Interviewer: The target is autophagy-related protein 8, with this sequence: MRSKFKDEHPFEKRRAEAERIRKKYDDRVPVICEKVEKSDIPVIDKKKYLVPADLTVGQFVYVIRKRIKLSSERAIFIFVDDVLPPTAALMSSIYEEHKDEDGFLYVTYSGENTFGDLEQYRLE

The starting minibinder is: MDLVYDYLTENLPEDDEGPGNPFIIAPLLFKLSPEGIAELENMVREGKSAEEVMARLMEILRRQQ

Folding the sequences together gives this model.
């Protein structure tokens, strides 16, 4: 799925912004977080996040849930390169493995509970 | 934990370096024992300031070390 952030901003501007963030905040990673278009989960306006390198995926999900005001019974799923990262993984590890050529890490979120085997991201 | 998270992020400066930054608050709360969370929740219910709640949070974490 094509990123709206990539559509709205030329590559050179995106690369320059990611480089600026990394130089200014060496303990943070720049993340773009967008909704999967077909999901009925609420949309948040803010896409660009400065995420601490030592934040876990689970902690990131908690913050995103709070920002979109998702009810505690609704599931949320975070995808990186179309796969679900482990909740215990560090965002910095995900960043280094999956960062785009422009220097941003692109993640998507969805409320879809398809195929019934997405239990690994369920937060109690 | 939701009660404490909401209280701190709503009442402290949320900028990238601010103490109310959600990416600072969430990891701290994840480290607390259930007893630590309950203590902070009581402080929120008693009307303690966000600054007082944050200071106590940091003290609890130091003792857990």
């Amino acid at each position: 799925m094509r990123s709206k952030f990539k559509d709205e901003h030329p590559f050179e501007k995106r690369r320059a912004e990611a480089e600026r963030i990394r130089k200014k905040y060496d303990d943070r990673v720049p993340v773009i977080c967008e909704k999967v278009e077909k999901s009925d989960i609420p949309v948040i306006d803010k896409k660009k996040y400065l995420v601490p390198a030592d934040l876990t995926v689970g902690q990131f999900v908690y913050v995103i849930r709070k920002r979109i005001k998702l009810s505690s019974e609704r599931a949320i799923f975070i995808f990186v390169d179309d796969v679900l990262p482990p909740t215990a993984a560090l965002m910095s590890s995900i960043y280094e493995e999956h960062k785009d050529e422009d220097g941003f890490l692109y993640v998507t979120y969805s409320g879809e509970n398809t195929f019934g085997d997405l239990e690994q991201y369920r937060l109690e | 934990m939701d009660l404490v998270y909401d209280y701190l992020t709503e009442n402290l400066p949320e900028d990238d370096e601010g103490p109310g930054n959600p990416f600072i608050i969430a990891p701290l709360l994840f480290k607390l024992s259930p007893e630590g969370i309950a203590e902070l929740e009581n402080m929120v219910r008693e009307g303690k300031s966000a600054e007082e709640v944050m200071a106590r949070l940091m003290e609890i974490l130091r003792r857990q070390q």

Designer: All structures and effects of sequence changes here are computed predictions, not measurements.

Interviewer: What does the first round, p.Asp16Met/p.Glu17Met/p.Phe30Ser, do?

Designer: It is predicted to diminish binding sharply. Originally, binder loop residue Asp16 makes a backbone hydrogen bond to target Arg28, binder Glu17 grazes target Tyr25, and binder Phe30 rests against target Gln59 and Tyr62. The variant cannot be placed reliably, so no single substitution can be blamed.

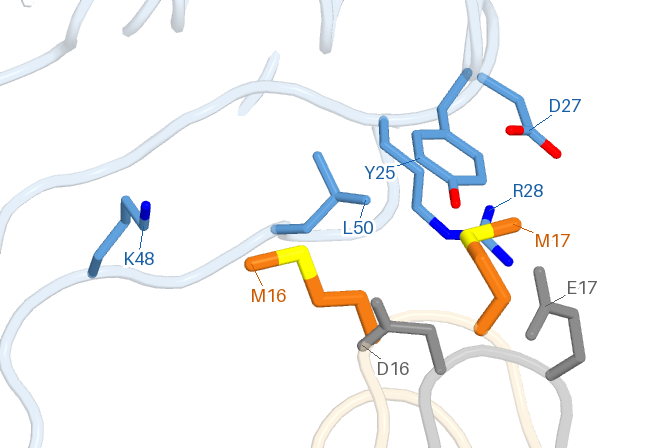
The p.Asp16Met/p.Glu17Met site, with old side chains gray, new ones orange, and target residues including Tyr25 and Arg28 blue. Throughout, dashed lines are the polar contacts of just the one model drawn; some don't hold up in repeat predictions, and the text doesn't count them.

Interviewer: What about p.Phe23Tyr, in the second helix?

Designer: Predicted binding diminishes. Both rings nestle among target Tyr49, Val51, Pro52, Leu55, Phe60 and Val63. This largely hydrophobic pocket probably offers little compensation for stripping water from the added hydroxyl.

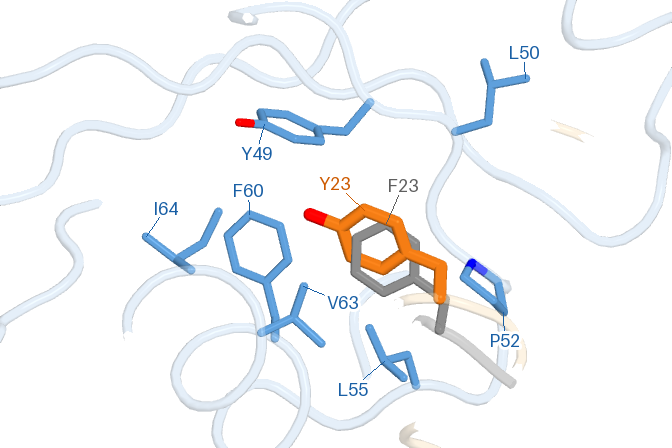
The p.Phe23Tyr substitution amid target Tyr49, Leu55, Phe60 and Val63.

Interviewer: And p.Phe23Gln?

Designer: This too is expected to diminish binding. Of phenylalanine's target partners, glutamine keeps only Tyr49. Together with tyrosine, it suggests that the pocket prefers nonpolar bulk.

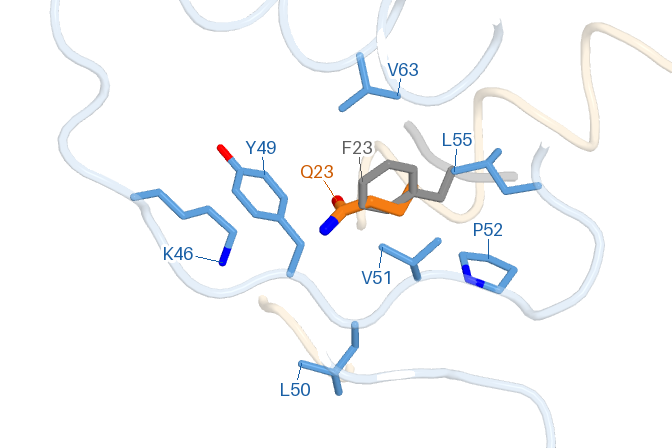
The p.Phe23Gln substitution with target Tyr49, Val51 and Leu55.

Interviewer: How does p.Met1Ile/p.Asp16Met/p.Pro22Ile fare?

Designer: Modelled binding diminishes. Binder Ile1 largely gives up methionine's contact with target Tyr62. Binder Met16 trades the hydrogen bond to target Arg28 for contact with Lys48, Tyr49 and Leu50, while binder Ile22 keeps target Val63 and adds Arg67. The extra packing apparently fails to offset the losses.

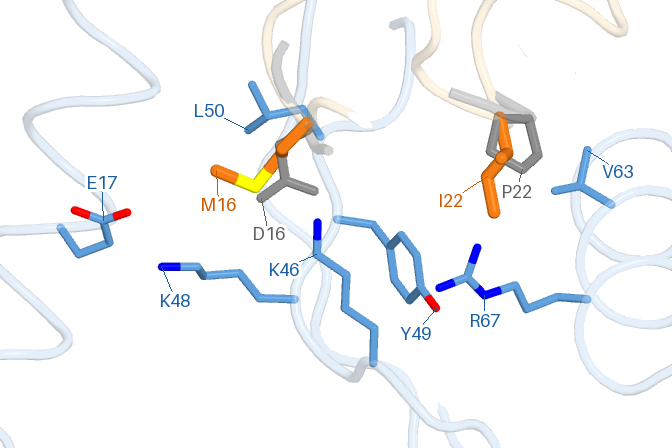
The p.Asp16Met/p.Pro22Ile sites, with the old binder overlaid on the new pose, near target Lys48, Leu50, Val63 and Arg67.

Interviewer: What happens with p.Asp6Phe/p.Pro22His/p.Phe30Thr?

Designer: Binding is predicted to diminish greatly. In the parent sequence, Asp6 forms a salt bridge with target Lys66, Pro22 touches target Val63, and Phe30 meets target Gln59 and Tyr62. No trustworthy arrangement emerges for the variant, leaving the cause unresolved.

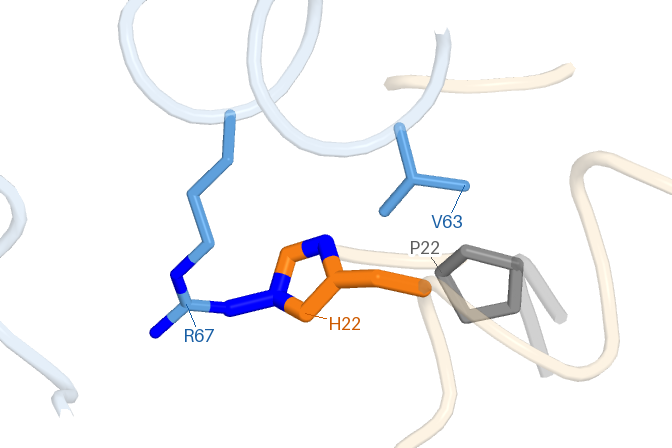
The p.Pro22His substitution beside target Val63 and Arg67.

Interviewer: And p.Asp16Glu alone?

Designer: Predicted binding is essentially unchanged. The longer acid keeps the backbone hydrogen bond to target Arg28, adds a salt bridge to it and reaches target Leu50. Those additions bring no clear benefit, so the starting design remains the parent sequence.

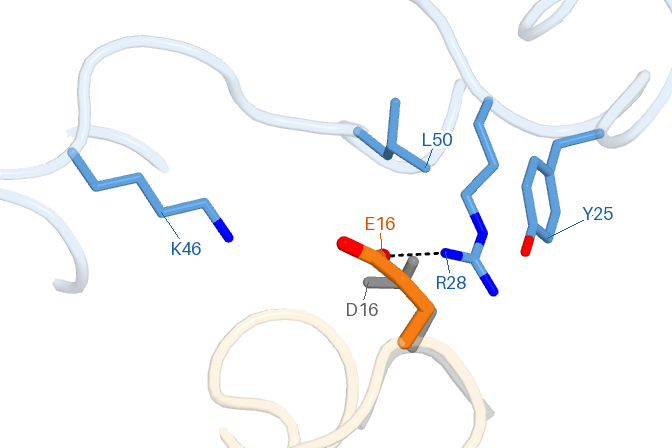
The p.Asp16Glu substitution near target Arg28 and Leu50.

Interviewer: What of p.Asp16Arg/p.Glu17Arg/p.Asn21Gly, all in the loop?

Designer: They are expected to diminish binding. Binder Arg16 loses the hydrogen bond to target Arg28, Gly21 loses asparagine's faint contact with it, and Arg17 only brushes it. Binder Pro19 takes over the hydrogen bond. The arginines may suit this lysine- and arginine-rich surface poorly, though glycine could also loosen the loop.

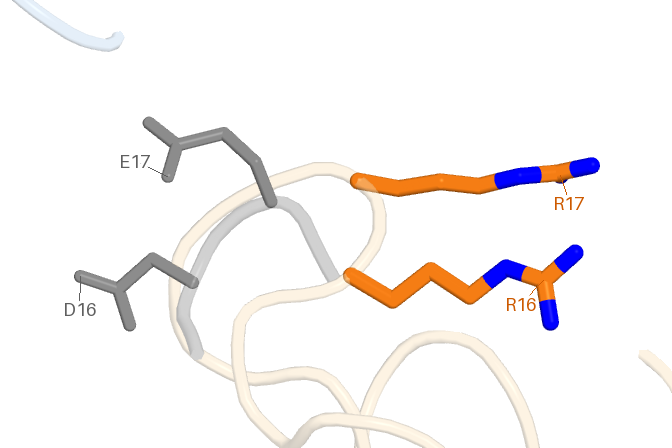
The p.Asp16Arg/p.Glu17Arg site, with the old binder overlaid on the new pose.

Interviewer: How about p.Asp2Met/p.Asp6Glu/p.Ala26Tyr?

Designer: Computed binding diminishes. Binder Tyr26 lies against target Gln59, Tyr62 and Val63, a patch alanine hardly reaches. However, the binder shifts, and its first helix loses the salt bridges to target Lys66 and the hydrogen bond to Tyr62, which may outweigh that gain.

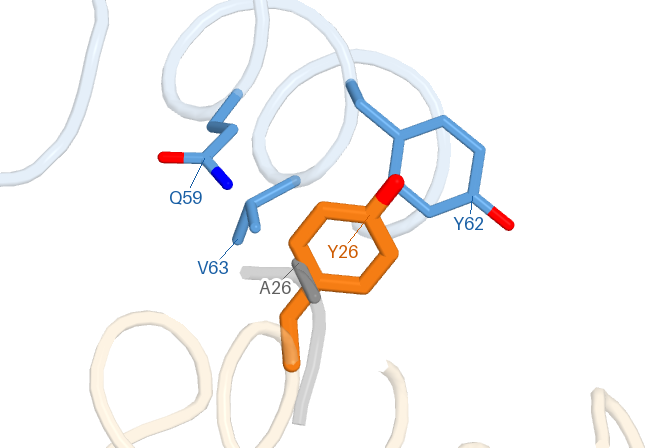
The p.Ala26Tyr substitution with target Gln59, Tyr62 and Val63.

Interviewer: What follows from p.Asp6Ile/p.Asp16Glu/p.Phe30Trp?

Designer: This round is predicted to diminish binding. Binder Ile6 cannot pair with target Lys66, and binder Glu16 bridges to target Arg20 but approaches the target's negative Glu17. Binder Trp30 extends its contacts to target Leu55 and Val63, while the pose moves and binder Pro27 loses its packing. Lost charge pairing or crowding could be responsible.

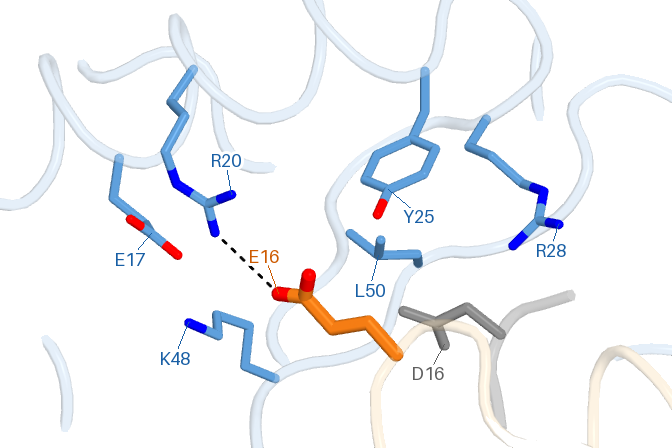
The p.Asp16Glu substitution near target Glu17, Arg20 and Leu50.

Interviewer: And p.Phe30Leu by itself?

Designer: It diminishes predicted binding. Leucine, on the second helix, retains target Gln59 but loses Tyr62. New salt bridges from the loop do not compensate, suggesting that the contact between aromatic rings matters.

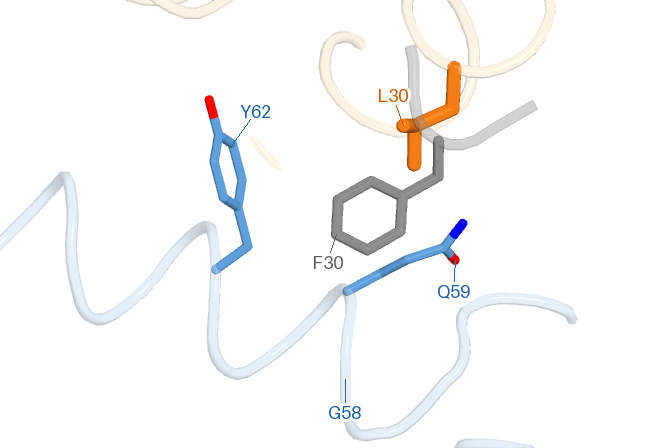
The p.Phe30Leu substitution beside target Gln59 and Tyr62.

Interviewer: What does p.Tyr5Phe/p.Ala26Leu/p.Met43Tyr give?

Designer: Binding is expected to diminish. Binder Phe5 adds target Val63, Leu26 settles against target Gln59, Tyr62 and Val63, and position 43, in the binder's third helix, stays off the interface. Meanwhile binder Met1, Phe23 and Pro27 lose some packing, so added bulk may disturb the existing fit.

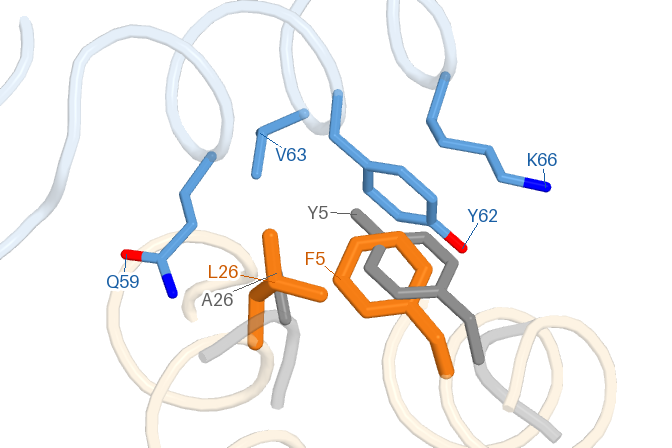
The p.Tyr5Phe/p.Ala26Leu sites with target Gln59, Tyr62, Val63 and Lys66.

Interviewer: What about p.Pro27Tyr, in the second helix?

Designer: It is predicted to boost binding greatly. Proline touches target Leu55 and Gln59, whereas tyrosine spans Pro52, Asp54 and Leu55. Binder Glu14, Asp16 and Glu17 also gain salt bridges to target Arg67, Lys46 and Arg20, respectively. The ring plausibly covers the pocket's rim better, and removing proline may relax the helix. This variant becomes the parent sequence.

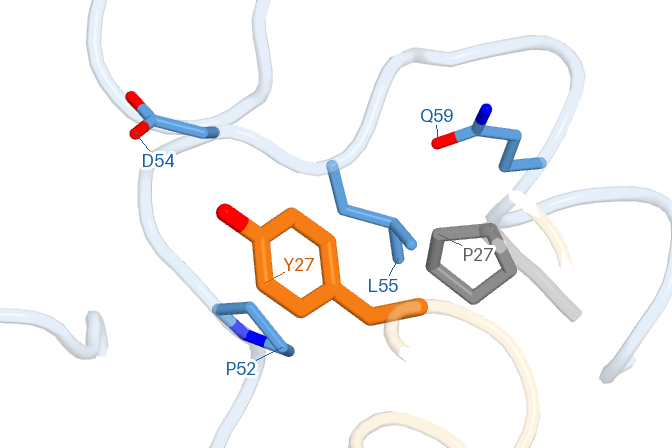
The p.Pro27Tyr substitution with target Pro52, Asp54, Leu55 and Gln59.

Interviewer: How does p.Pro22Ser compare with that?

Designer: Modelled binding stays about level. Binder Pro22 now leans on target Val63 and Arg67, and serine replaces this with a hydrogen bond to Arg67, apparently an even trade. It is not carried forward.

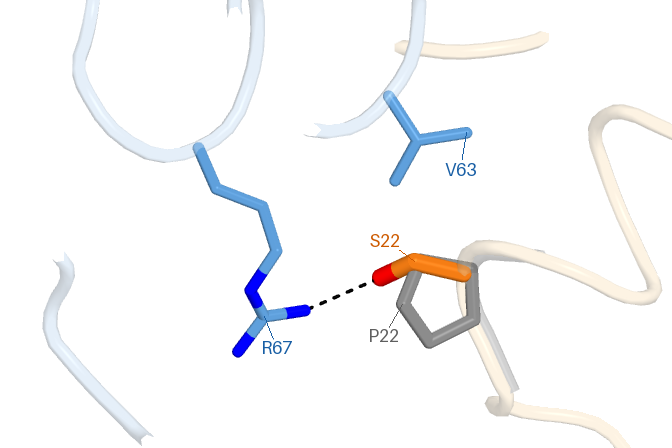
The p.Pro22Ser substitution beside target Val63 and Arg67.

Interviewer: And p.Tyr5Phe/p.Phe30Lys/p.Arg45Lys?

Designer: The prediction is diminished binding. Binder Phe5 again adds target Val63, and binder position 45 makes no lasting contact either way. Binder Lys30 loses target Tyr62, as leucine does, which makes it a plausible but unproven cause.

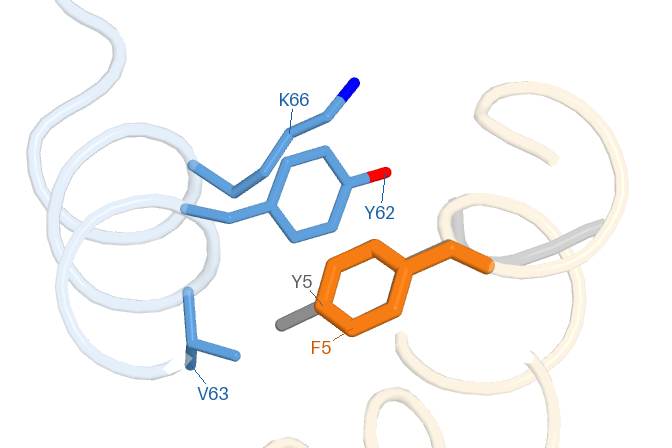
The p.Tyr5Phe substitution near target Tyr62, Val63 and Lys66.

Interviewer: What does p.Met1Phe do at the amino terminus?

Designer: It is expected to diminish binding. Either side chain touches target Tyr62, but binder Asp2 loses its salt bridge to target Lys66. The rigid ring may nudge the start of the helix.

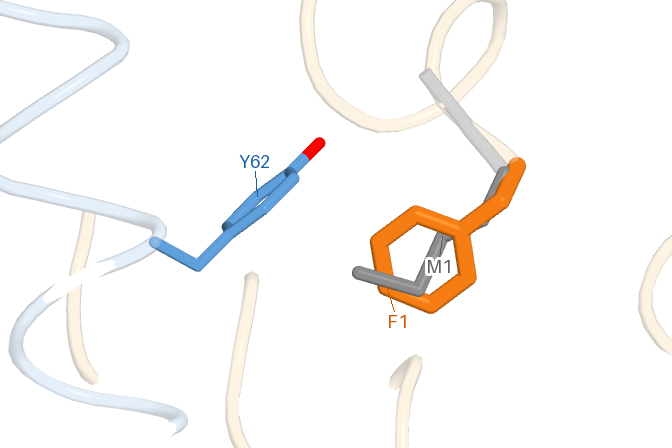
The p.Met1Phe substitution beside target Tyr62.

Interviewer: How does p.Glu14Asp/p.Asp16Glu/p.Ile24Met fare?

Designer: It is predicted to boost binding and is carried forward. Binder Asp14 keeps the salt bridge to target Arg67, and binder Met24, like isoleucine, contacts target Arg28 and Pro52. Binder Glu16 loses the backbone hydrogen bond to target Arg28, retains Lys46 and Leu50, and adds a salt bridge to Lys48. That pairing may help, despite the loop's acids approaching target Asp45 and Glu17. Still, p.Asp16Glu alone makes little difference in the starting design, so the credit belongs to the combination.

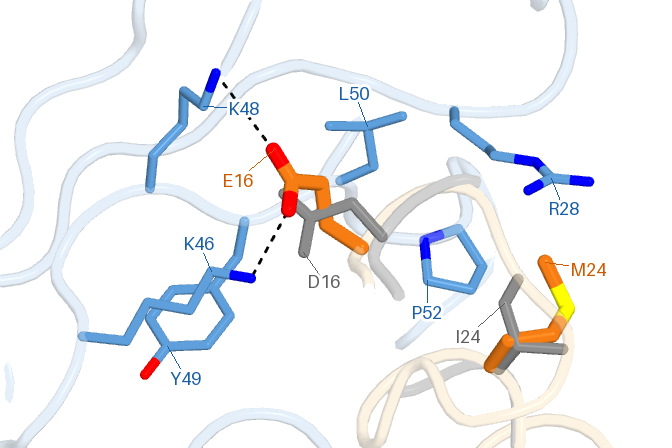
The p.Asp16Glu/p.Ile24Met sites with target Arg28, Lys46, Lys48 and Pro52.

Interviewer: Which design comes out best overall?

Designer: The one carrying p.Glu14Asp/p.Asp16Glu/p.Ile24Met/p.Pro27Tyr, with a confidently modelled interface and predicted binding far above the start: MDLVYDYLTENLPDDEEGPGNPFMIAYLLFKLSPEGIAELENMVREGKSAEEVMARLMEILRRQQ

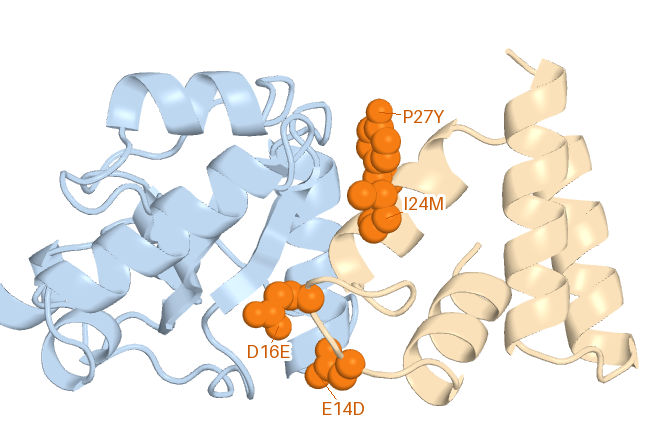
The final complex, with the target pale blue, the binder pale orange and side chains that differ from the start as orange spheres.

Interviewer: What does this target want from a binder?

Designer: The predictions favor an aromatic face on the binder's second helix: Phe23 in the hydrophobic pocket, Tyr27 across target Pro52, Asp54 and Leu55, and Phe30 against target Tyr62. They also favor keeping binder Met1 and Tyr5 beside that tyrosine, and Asp2 and Asp6 paired with target Lys66. Acids at binder loop positions 14, 16 and 17 complement target Arg67, Lys46, Lys48, Arg20 and Lys24.

They disfavor polar groups at binder position 23 and replacing Phe30. Combinations that make the loop positive, remove the first helix's Lys66 partners or enlarge position 26 also fare poorly, even where they create new contacts.